# Minibinder design against a putative pterin-4-alpha-carbinolamine dehydratase

The target was a bacterial putative pterin-4-alpha-carbinolamine dehydratase.

Target sequence: MQNLAQLNCQPCDKNAPVLTAEEMAVLLPGLNGWQVIMEIGIHKLTQCFVTKNYKNSMAFTNAVAQLADSVNHHPLLIVEYGKVTVIWWSHNIEGLHKNDFIMAAKTSQLFTQ

Starting binder sequence: GAPPRRYRLRLRFSANADAAPAAPSSDYERVSPEEMAARLREMGYDPAEFVRLYAEAGLTVDRMDRQPLPQ

Predicted complex (target, then binder):
Amino acid sequence: MQNLAQLNCQPCDKNAPVLTAEEMAVLLPGLNGWQVIMEIGIHKLTQCFVTKNYKNSMAFTNAVAQLADSVNHHPLLIVEYGKVTVIWWSHNIEGLHKNDFIMAAKTSQLFTQ
Amino acid sequence: GAPPRRYRLRLRFSANADAAPAAPSSDYERVSPEEMAARLREMGYDPAEFVRLYAEAGLTVDRMDRQPLPQ
């Protein structure tokens, strides 16, 4: 198993190419419970984290927010009763970068339920 | 029985307040800022502090939606 969560994000040049399907296939097994989706031509990583209530959803959201702030790379968060959906992608290249897989792995480590 | 929770509330946090708001789905209705503040207080948060703390972390609480729940 690749230990993506221990890697550090690297600067993502706005001219960097998005990951190919082959590159994503190599990285995805290092994640558990994440899916690659496509929205309007943009590949994104998504996972839904099941929680017990709004309080636990908000606590997890706060942990993810602190992680995002620490690396200056931010996800979309959709917070509901009993679940938080986290969506990572790199807006500047309109797709997925290795950093997004690293952040997804770190996000999973924050989840304690 | 007890008064049911009549709505599912959904909060959306995005990077940077300049992001265009996503169109709501047909099942969700965006709440006003005043209603958002009231719902946050019901959840135990001070609304101004809530918005400020996430903004300091680089996230905008750009909408709250409600969806009726079945009885």

All structures and binding outcomes here were predicted by computer, not measured.

## 1. Leu11 to Gln

Binder Leu11, in the first strand, shared a backbone hydrogen bond with target Val79. The mutant was predicted to be far worse than the template (the best design so far, here the start) and was dropped. It had no reliable pose. Glutamine can make the same backbone bond, so leucine's nonpolar side chain probably mattered.

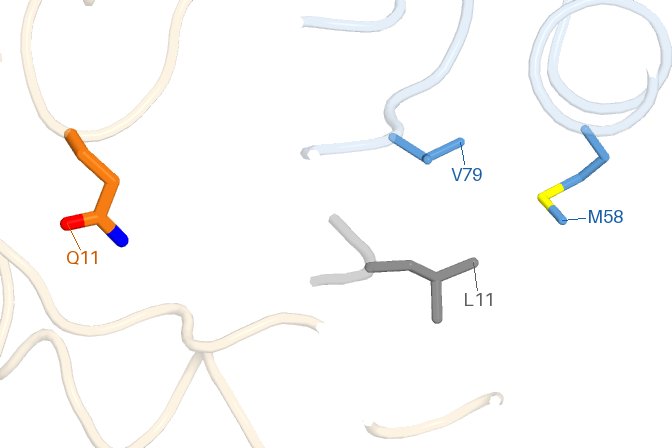
Leu11 to Gln on the template's pose, with the old side chain gray, the new one orange, and target Met58 and Val79 blue. Throughout, dashed lines are the polar contacts of just the one model drawn; the text follows the consensus of the predictions, so the two can differ.

## 2. Arg10 to Met, Arg12 to Tyr, Phe50 to Tyr

Binder Arg10 lay against target Ile78 and Glu80, Arg12 against target Leu76, and Phe50, in the second helix, against target Met58. Predicted affinity fell sharply. The binder could not be placed reliably, and no single mutation could be blamed.

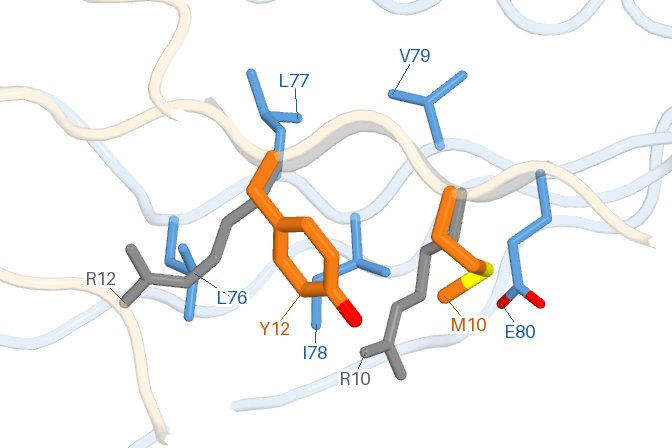
Arg10 to Met and Arg12 to Tyr on the template's pose, beside target Leu76 through Glu80.

## 3. Tyr45 to Gln

Binder Tyr45, in a loop, only grazed target Met58. Computed binding was much weaker, with no dependable pose. So slight a contact hardly explained the loss; perhaps the ring supported the binder's own fold.

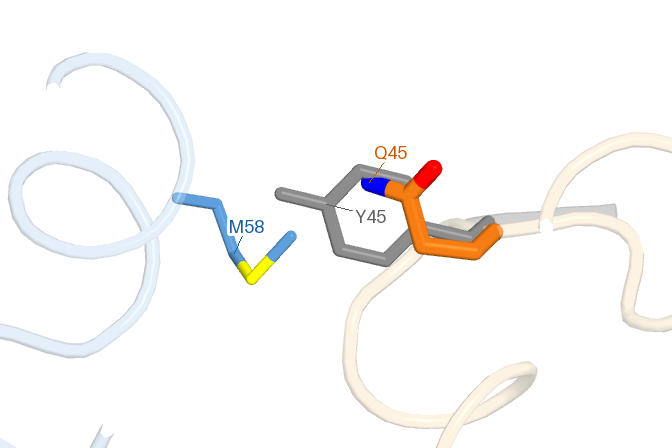
Tyr45 to Gln near target Met58.

## 4. Leu11 to Trp

This step enlarged binder Leu11, the backbone partner of target Val79. Against the template, the prediction was far worse. No convincing pose emerged, suggesting that this position needed leucine's size and shape as well as its hydrophobicity.

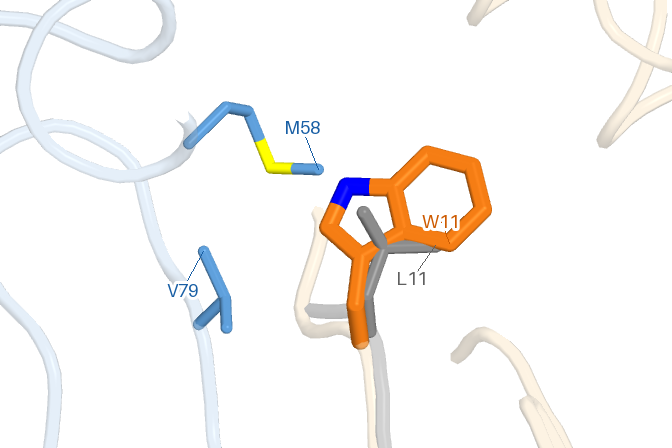
Leu11 to Trp near target Met58 and Val79.

## 5. Leu9 to Tyr

Binder Leu9, in the first strand, rested on target Tyr54 and hydrogen-bonded to it through the backbone. Predicted affinity improved, and the mutant became the template. Tyr9 only brushed target Tyr54, Val79, Glu80 and Tyr81, while binder Ala15 lost contact with target His74, so the contacts did not explain the gain.

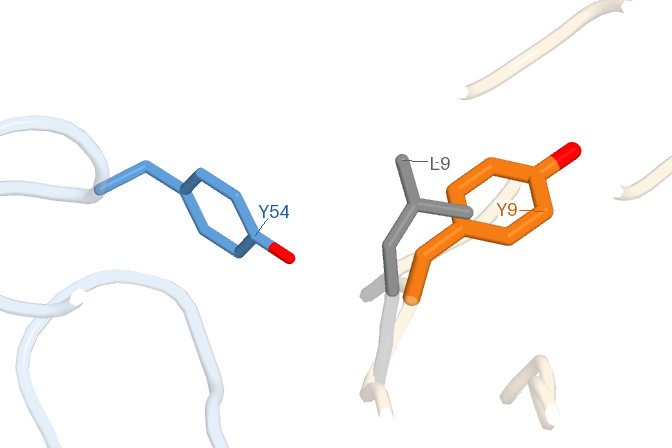
Leu9 to Tyr beside target Tyr54.

## 6. Arg10 to Trp, Asp18 to Phe, Ala57 to Lys

Binder Arg10 touched target Ile78 and Glu80, and loop residue Asp18 hydrogen-bonded to target His91. Binder Ala57, in the second helix, touched target Asp69 and bonded to His74 through its backbone. Computed binding weakened. In a changed pose, Trp10 met target Ile37, Phe18 met target Pro29, and Lys57 met target Ala21 and Glu22. Together, the larger side chains may have fitted the original site poorly.

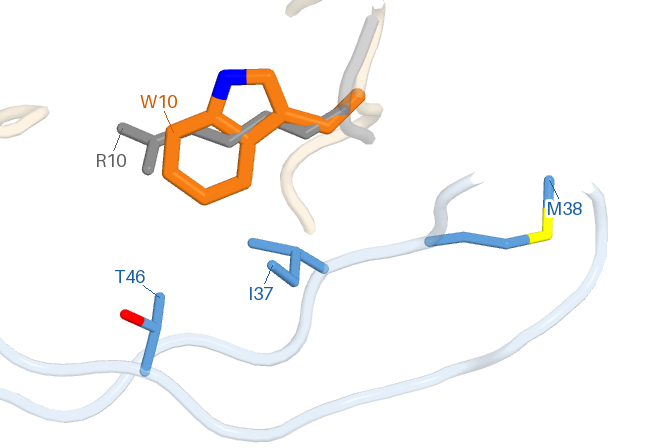
Arg10 to Trp near target Ile37, Met38 and Thr46, with the template laid onto the mutant's pose.

## 7. Arg10 to Met, Asp18 to Ser, Glu56 to Tyr

Binder Arg10 contacted target Ile78 and Glu80, Asp18 bonded to target His91, and Glu56 skimmed target Asp69. The mutant was predicted to fare far worse than the template. The pose shifted, bringing Met10 to target Ile37 and Glu39, while Ser18 and Tyr56 found no lasting partner. Losing a positive charge near target Glu80 may have contributed, but this was not isolated.

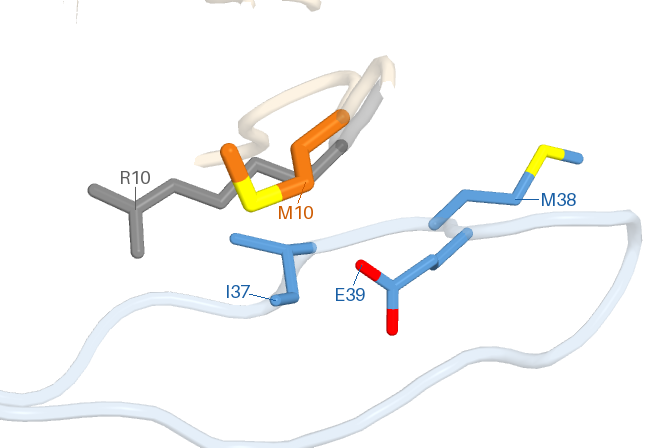
Arg10 to Met near target Ile37, Met38 and Glu39, with the template laid onto the mutant's pose.

## 8. Arg5 to Ala, Arg10 to Glu, Arg12 to Asp

Binder Arg5 had no stable target contact, whereas Arg10 and Arg12 together covered target Leu76, Ile78 and Glu80. Predicted affinity was greatly reduced, and the pose was uncertain. Repulsion from target Glu80 and aspartate's poor fit in strands were both plausible causes.

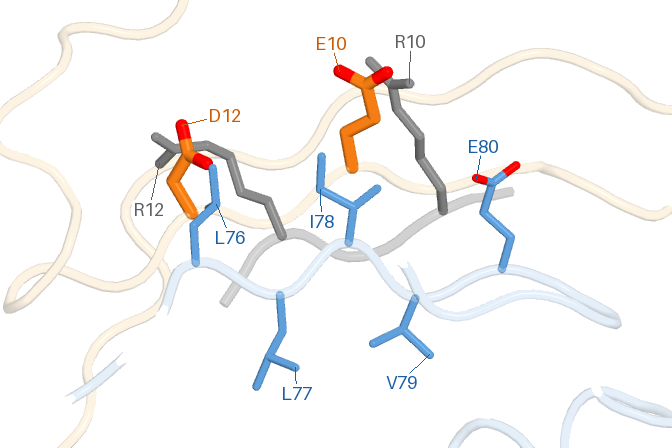
Arg10 to Glu and Arg12 to Asp on the template's pose, beside target Leu76 through Glu80.

## 9. Phe13 to Trp, Asp18 to Ser, Ala57 to Gln

Binder Phe13 nestled among target Met58, Thr61, Leu77 and Val79, pairing its backbone with Leu77. Binder Asp18 engaged target His91, and Ala57 engaged target Asp69 and His74. Computed binding was far weaker, without a trustworthy pose. Tryptophan may have overfilled the phenylalanine site, though the other mutations could also have been responsible.

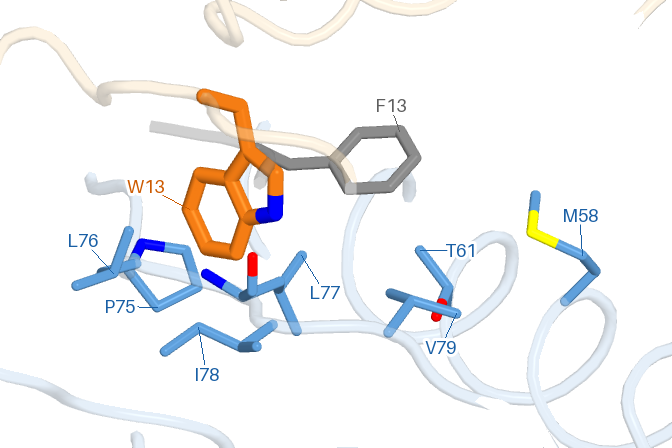
Phe13 to Trp on the template's pose, near target Met58, Thr61 and Pro75 through Val79.

## 10. Leu59 to Val

Binder Leu59, in a loop, sat against target Ala65 and His74. Relative to the template, the prediction was much worse, and no reliable pose remained. The shorter valine probably could not reach this patch.

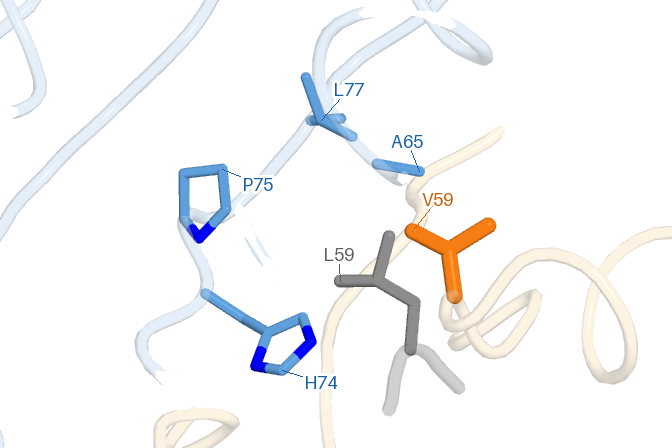
Leu59 to Val near target Ala65, His74, Pro75 and Leu77.

## 11. Arg12 to Tyr, Asn16 to Gln, Val61 to Ile

Binder Arg12 touched target Leu76, while binder Asn16 and Val61 made no persistent target contact. Predicted affinity was essentially unchanged, so the template stayed. Tyr12 leaned on target Ile78 and binder Pro21 took up target Leu76, possibly an even trade. The two conservative replacements still lacked partners.

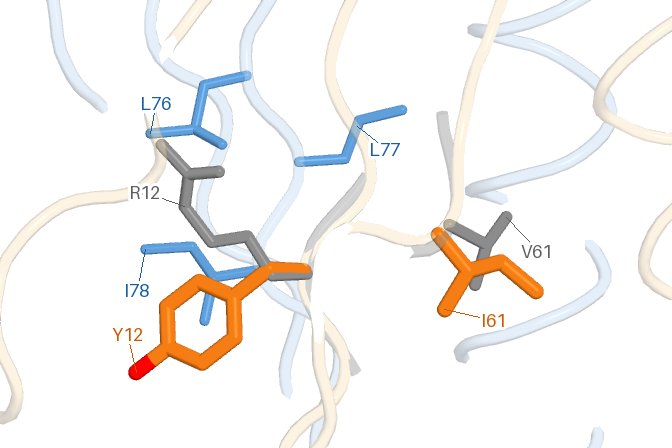
Arg12 to Tyr and Val61 to Ile, with target Leu76, Leu77 and Ile78.

## 12. Leu53 to Lys

Binder Leu53, in the second helix, had no consistent contact with the target. Computed binding was tighter, and the mutation joined the template. Lys53 hydrogen-bonded to target Asn62, a likely source of the gain, since lysine offers a long reach and a donor group that leucine lacks.

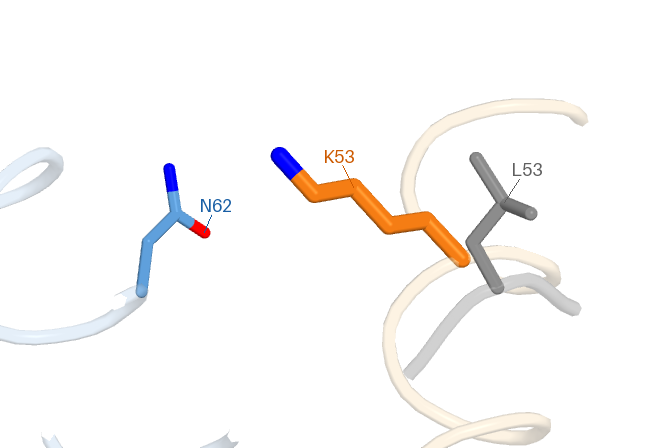
Leu53 to Lys beside target Asn62.

## 13. Tyr54 to Glu

The binder's own Tyr54 lay across target Met58 and Ala65 and hydrogen-bonded to target Asn62. The mutant was predicted to be far worse than the template and could not be placed with confidence. Glutamate presumably could not replace the ring's broad nonpolar surface, and burying its charge would be costly.

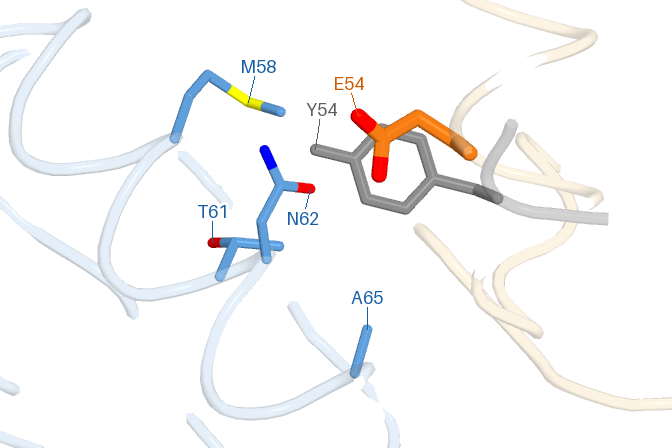
Binder Tyr54 to Glu near target Met58, Thr61, Asn62 and Ala65.

## 14. Ala15 to Ile

In this template, binder loop residue Ala15 again touched target His74. Predicted affinity dropped steeply. Ile15 kept that contact, but binder Lys53 lost its bond to target Asn62. The branched side chain may have nudged the binder out of position.

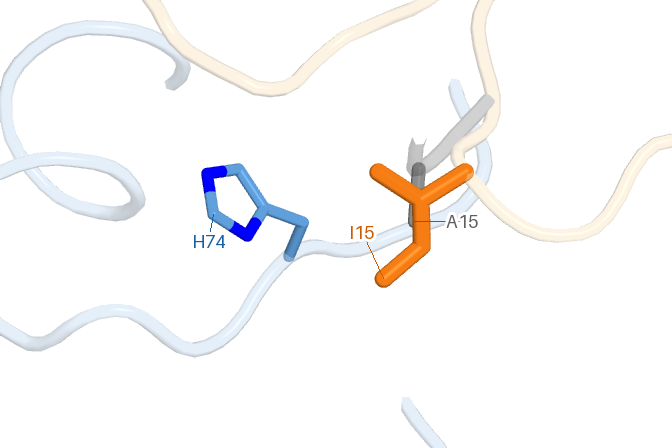
Ala15 to Ile beside target His74.

## 15. Leu11 to Phe, Ser14 to Met, Tyr45 to Ile

Binder Leu11 paired with target Val79, Ser14 grazed target Pro75 and Leu76, and Tyr45 by now rested on target Met58. Computed binding was much weaker. Phe11 kept the backbone bond and Met14 reached target Leu76, but neither Ile45 nor binder Phe13 held target Met58. Binder Tyr54 gained target Thr61, and Ala57 exchanged target Asp69 for Ala65. Uncovering Met58 may have outweighed the added contacts.

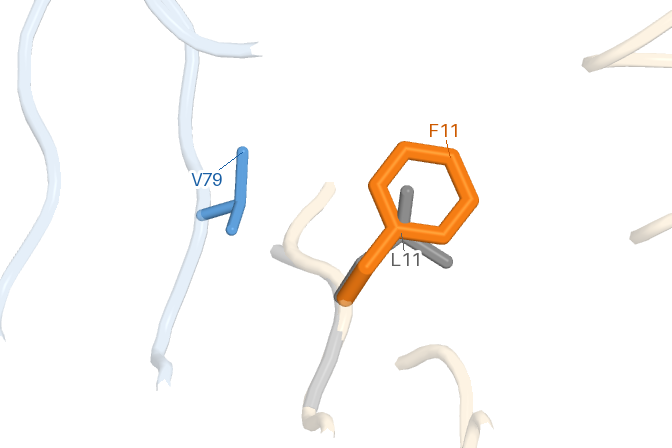
Leu11 to Phe beside target Val79.

## 16. Arg12 to Tyr, Ala57 to Met, Leu59 to Tyr

Binder Arg12 touched target Leu76, Ala57 met target Asp69 and His74, and Leu59 met target Ala65 and His74. The prediction was better than for the template, and all three mutations were kept.

Met57 retained alanine's contacts and added target Ala65 and Gln66. Tyr59 added target Leu77 and a hydrogen bond to the backbone of target Pro75. Tyr12 moved to target Ile78, leaving Leu76 to binder Pro21. Binder Asp18 regained its bond to target His91, while Tyr9 lost a backbone bond it had formed to target Tyr54. Since the mutant carrying Tyr12 in step 11 was neutral, fuller packing at 57 and 59 seemed the likelier cause, though neither was isolated.

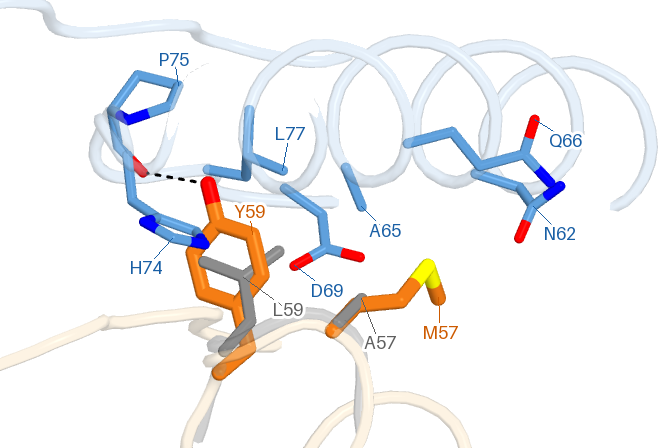
Leu59 to Tyr and Ala57 to Met near target Ala65, Gln66, Asp69, His74, Pro75 and Leu77.

## 17. Asp18 to Ile

Binder Asp18 touched and hydrogen-bonded to target His91. Predicted affinity stayed about the same, and the template was retained. Ile18 settled on target Trp89 instead, so nonpolar contact may have offset the lost bond.

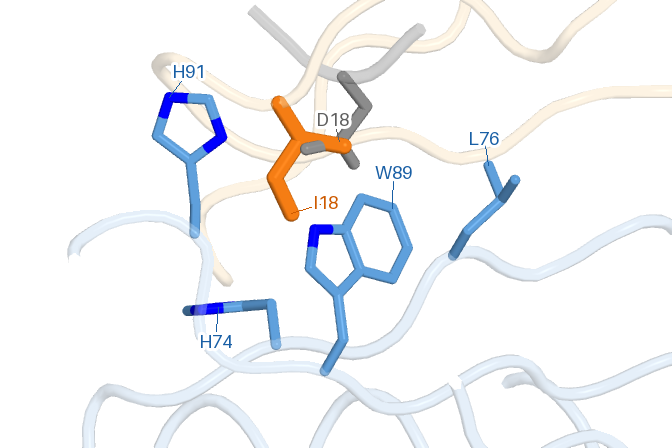
Asp18 to Ile near target His74, Leu76, Trp89 and His91.

## 18. Gly58 to His

Binder Gly58, just past the second helix, lightly touched target His74. Computed binding was weaker. His58 hydrogen-bonded to target Asp69, but binder Tyr54 lost its bond to target Asn62. Glycine may have allowed a turn that histidine strained.

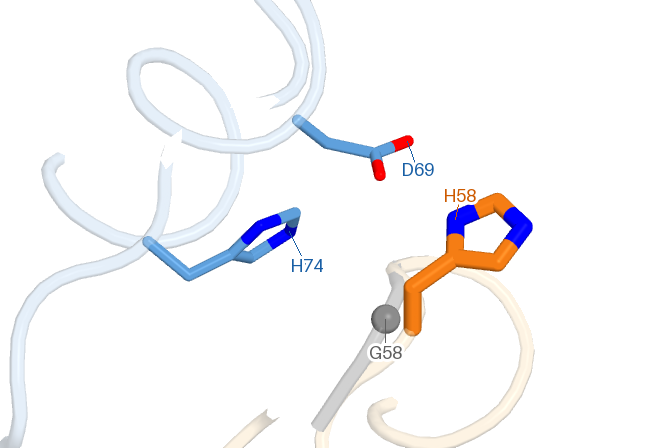
Gly58 to His near target Asp69 and His74.

## What the predictions favored

The best design came from step 16 and was predicted to bind far better than the start. It carried Leu9 to Tyr, Arg12 to Tyr, Leu53 to Lys, Ala57 to Met and Leu59 to Tyr.

Final binder sequence: GAPPRRYRYRLYFSANADAAPAAPSSDYERVSPEEMAARLREMGYDPAEFVRKYAEMGYTVDRMDRQPLPQ

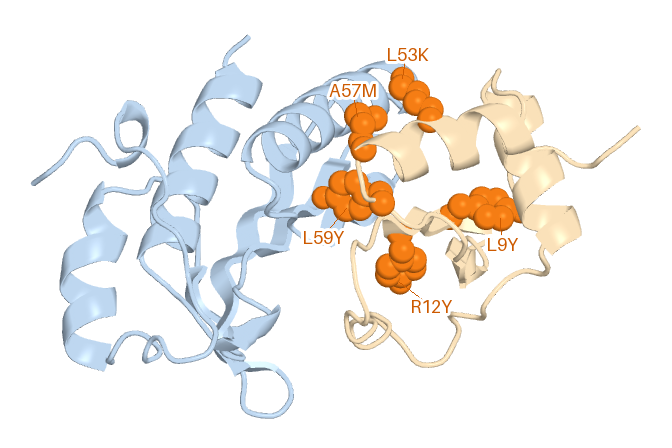
The final complex, with the target pale blue, the binder pale orange, and side chains differing from the start as orange spheres.

The predictions favored a binder strand paired with target Leu77 and Val79, with leucine at 11 and phenylalanine at 13. Tyrosine was preferred to leucine at 9, and position 12 accepted arginine or tyrosine. Every mutant lacking binder Arg10, beside target Glu80, did worse, though each carried other mutations.

Against the target helix, the favored binder placed aromatic rings at 45, 50 and 54 around target Met58, and offered hydrogen bonds from Lys53 and Tyr54 to target Asn62. Methionine at 57 and tyrosine at 59 together filled the patch around target Ala65 and His74. Binder position 18 accepted aspartate or isoleucine.

The predictions argued against enlarging binder Ala15 or Gly58, shortening residue 59, placing polar or bulky aromatic side chains at 11, and trading the rings at 45 or 54 for flexible polar groups.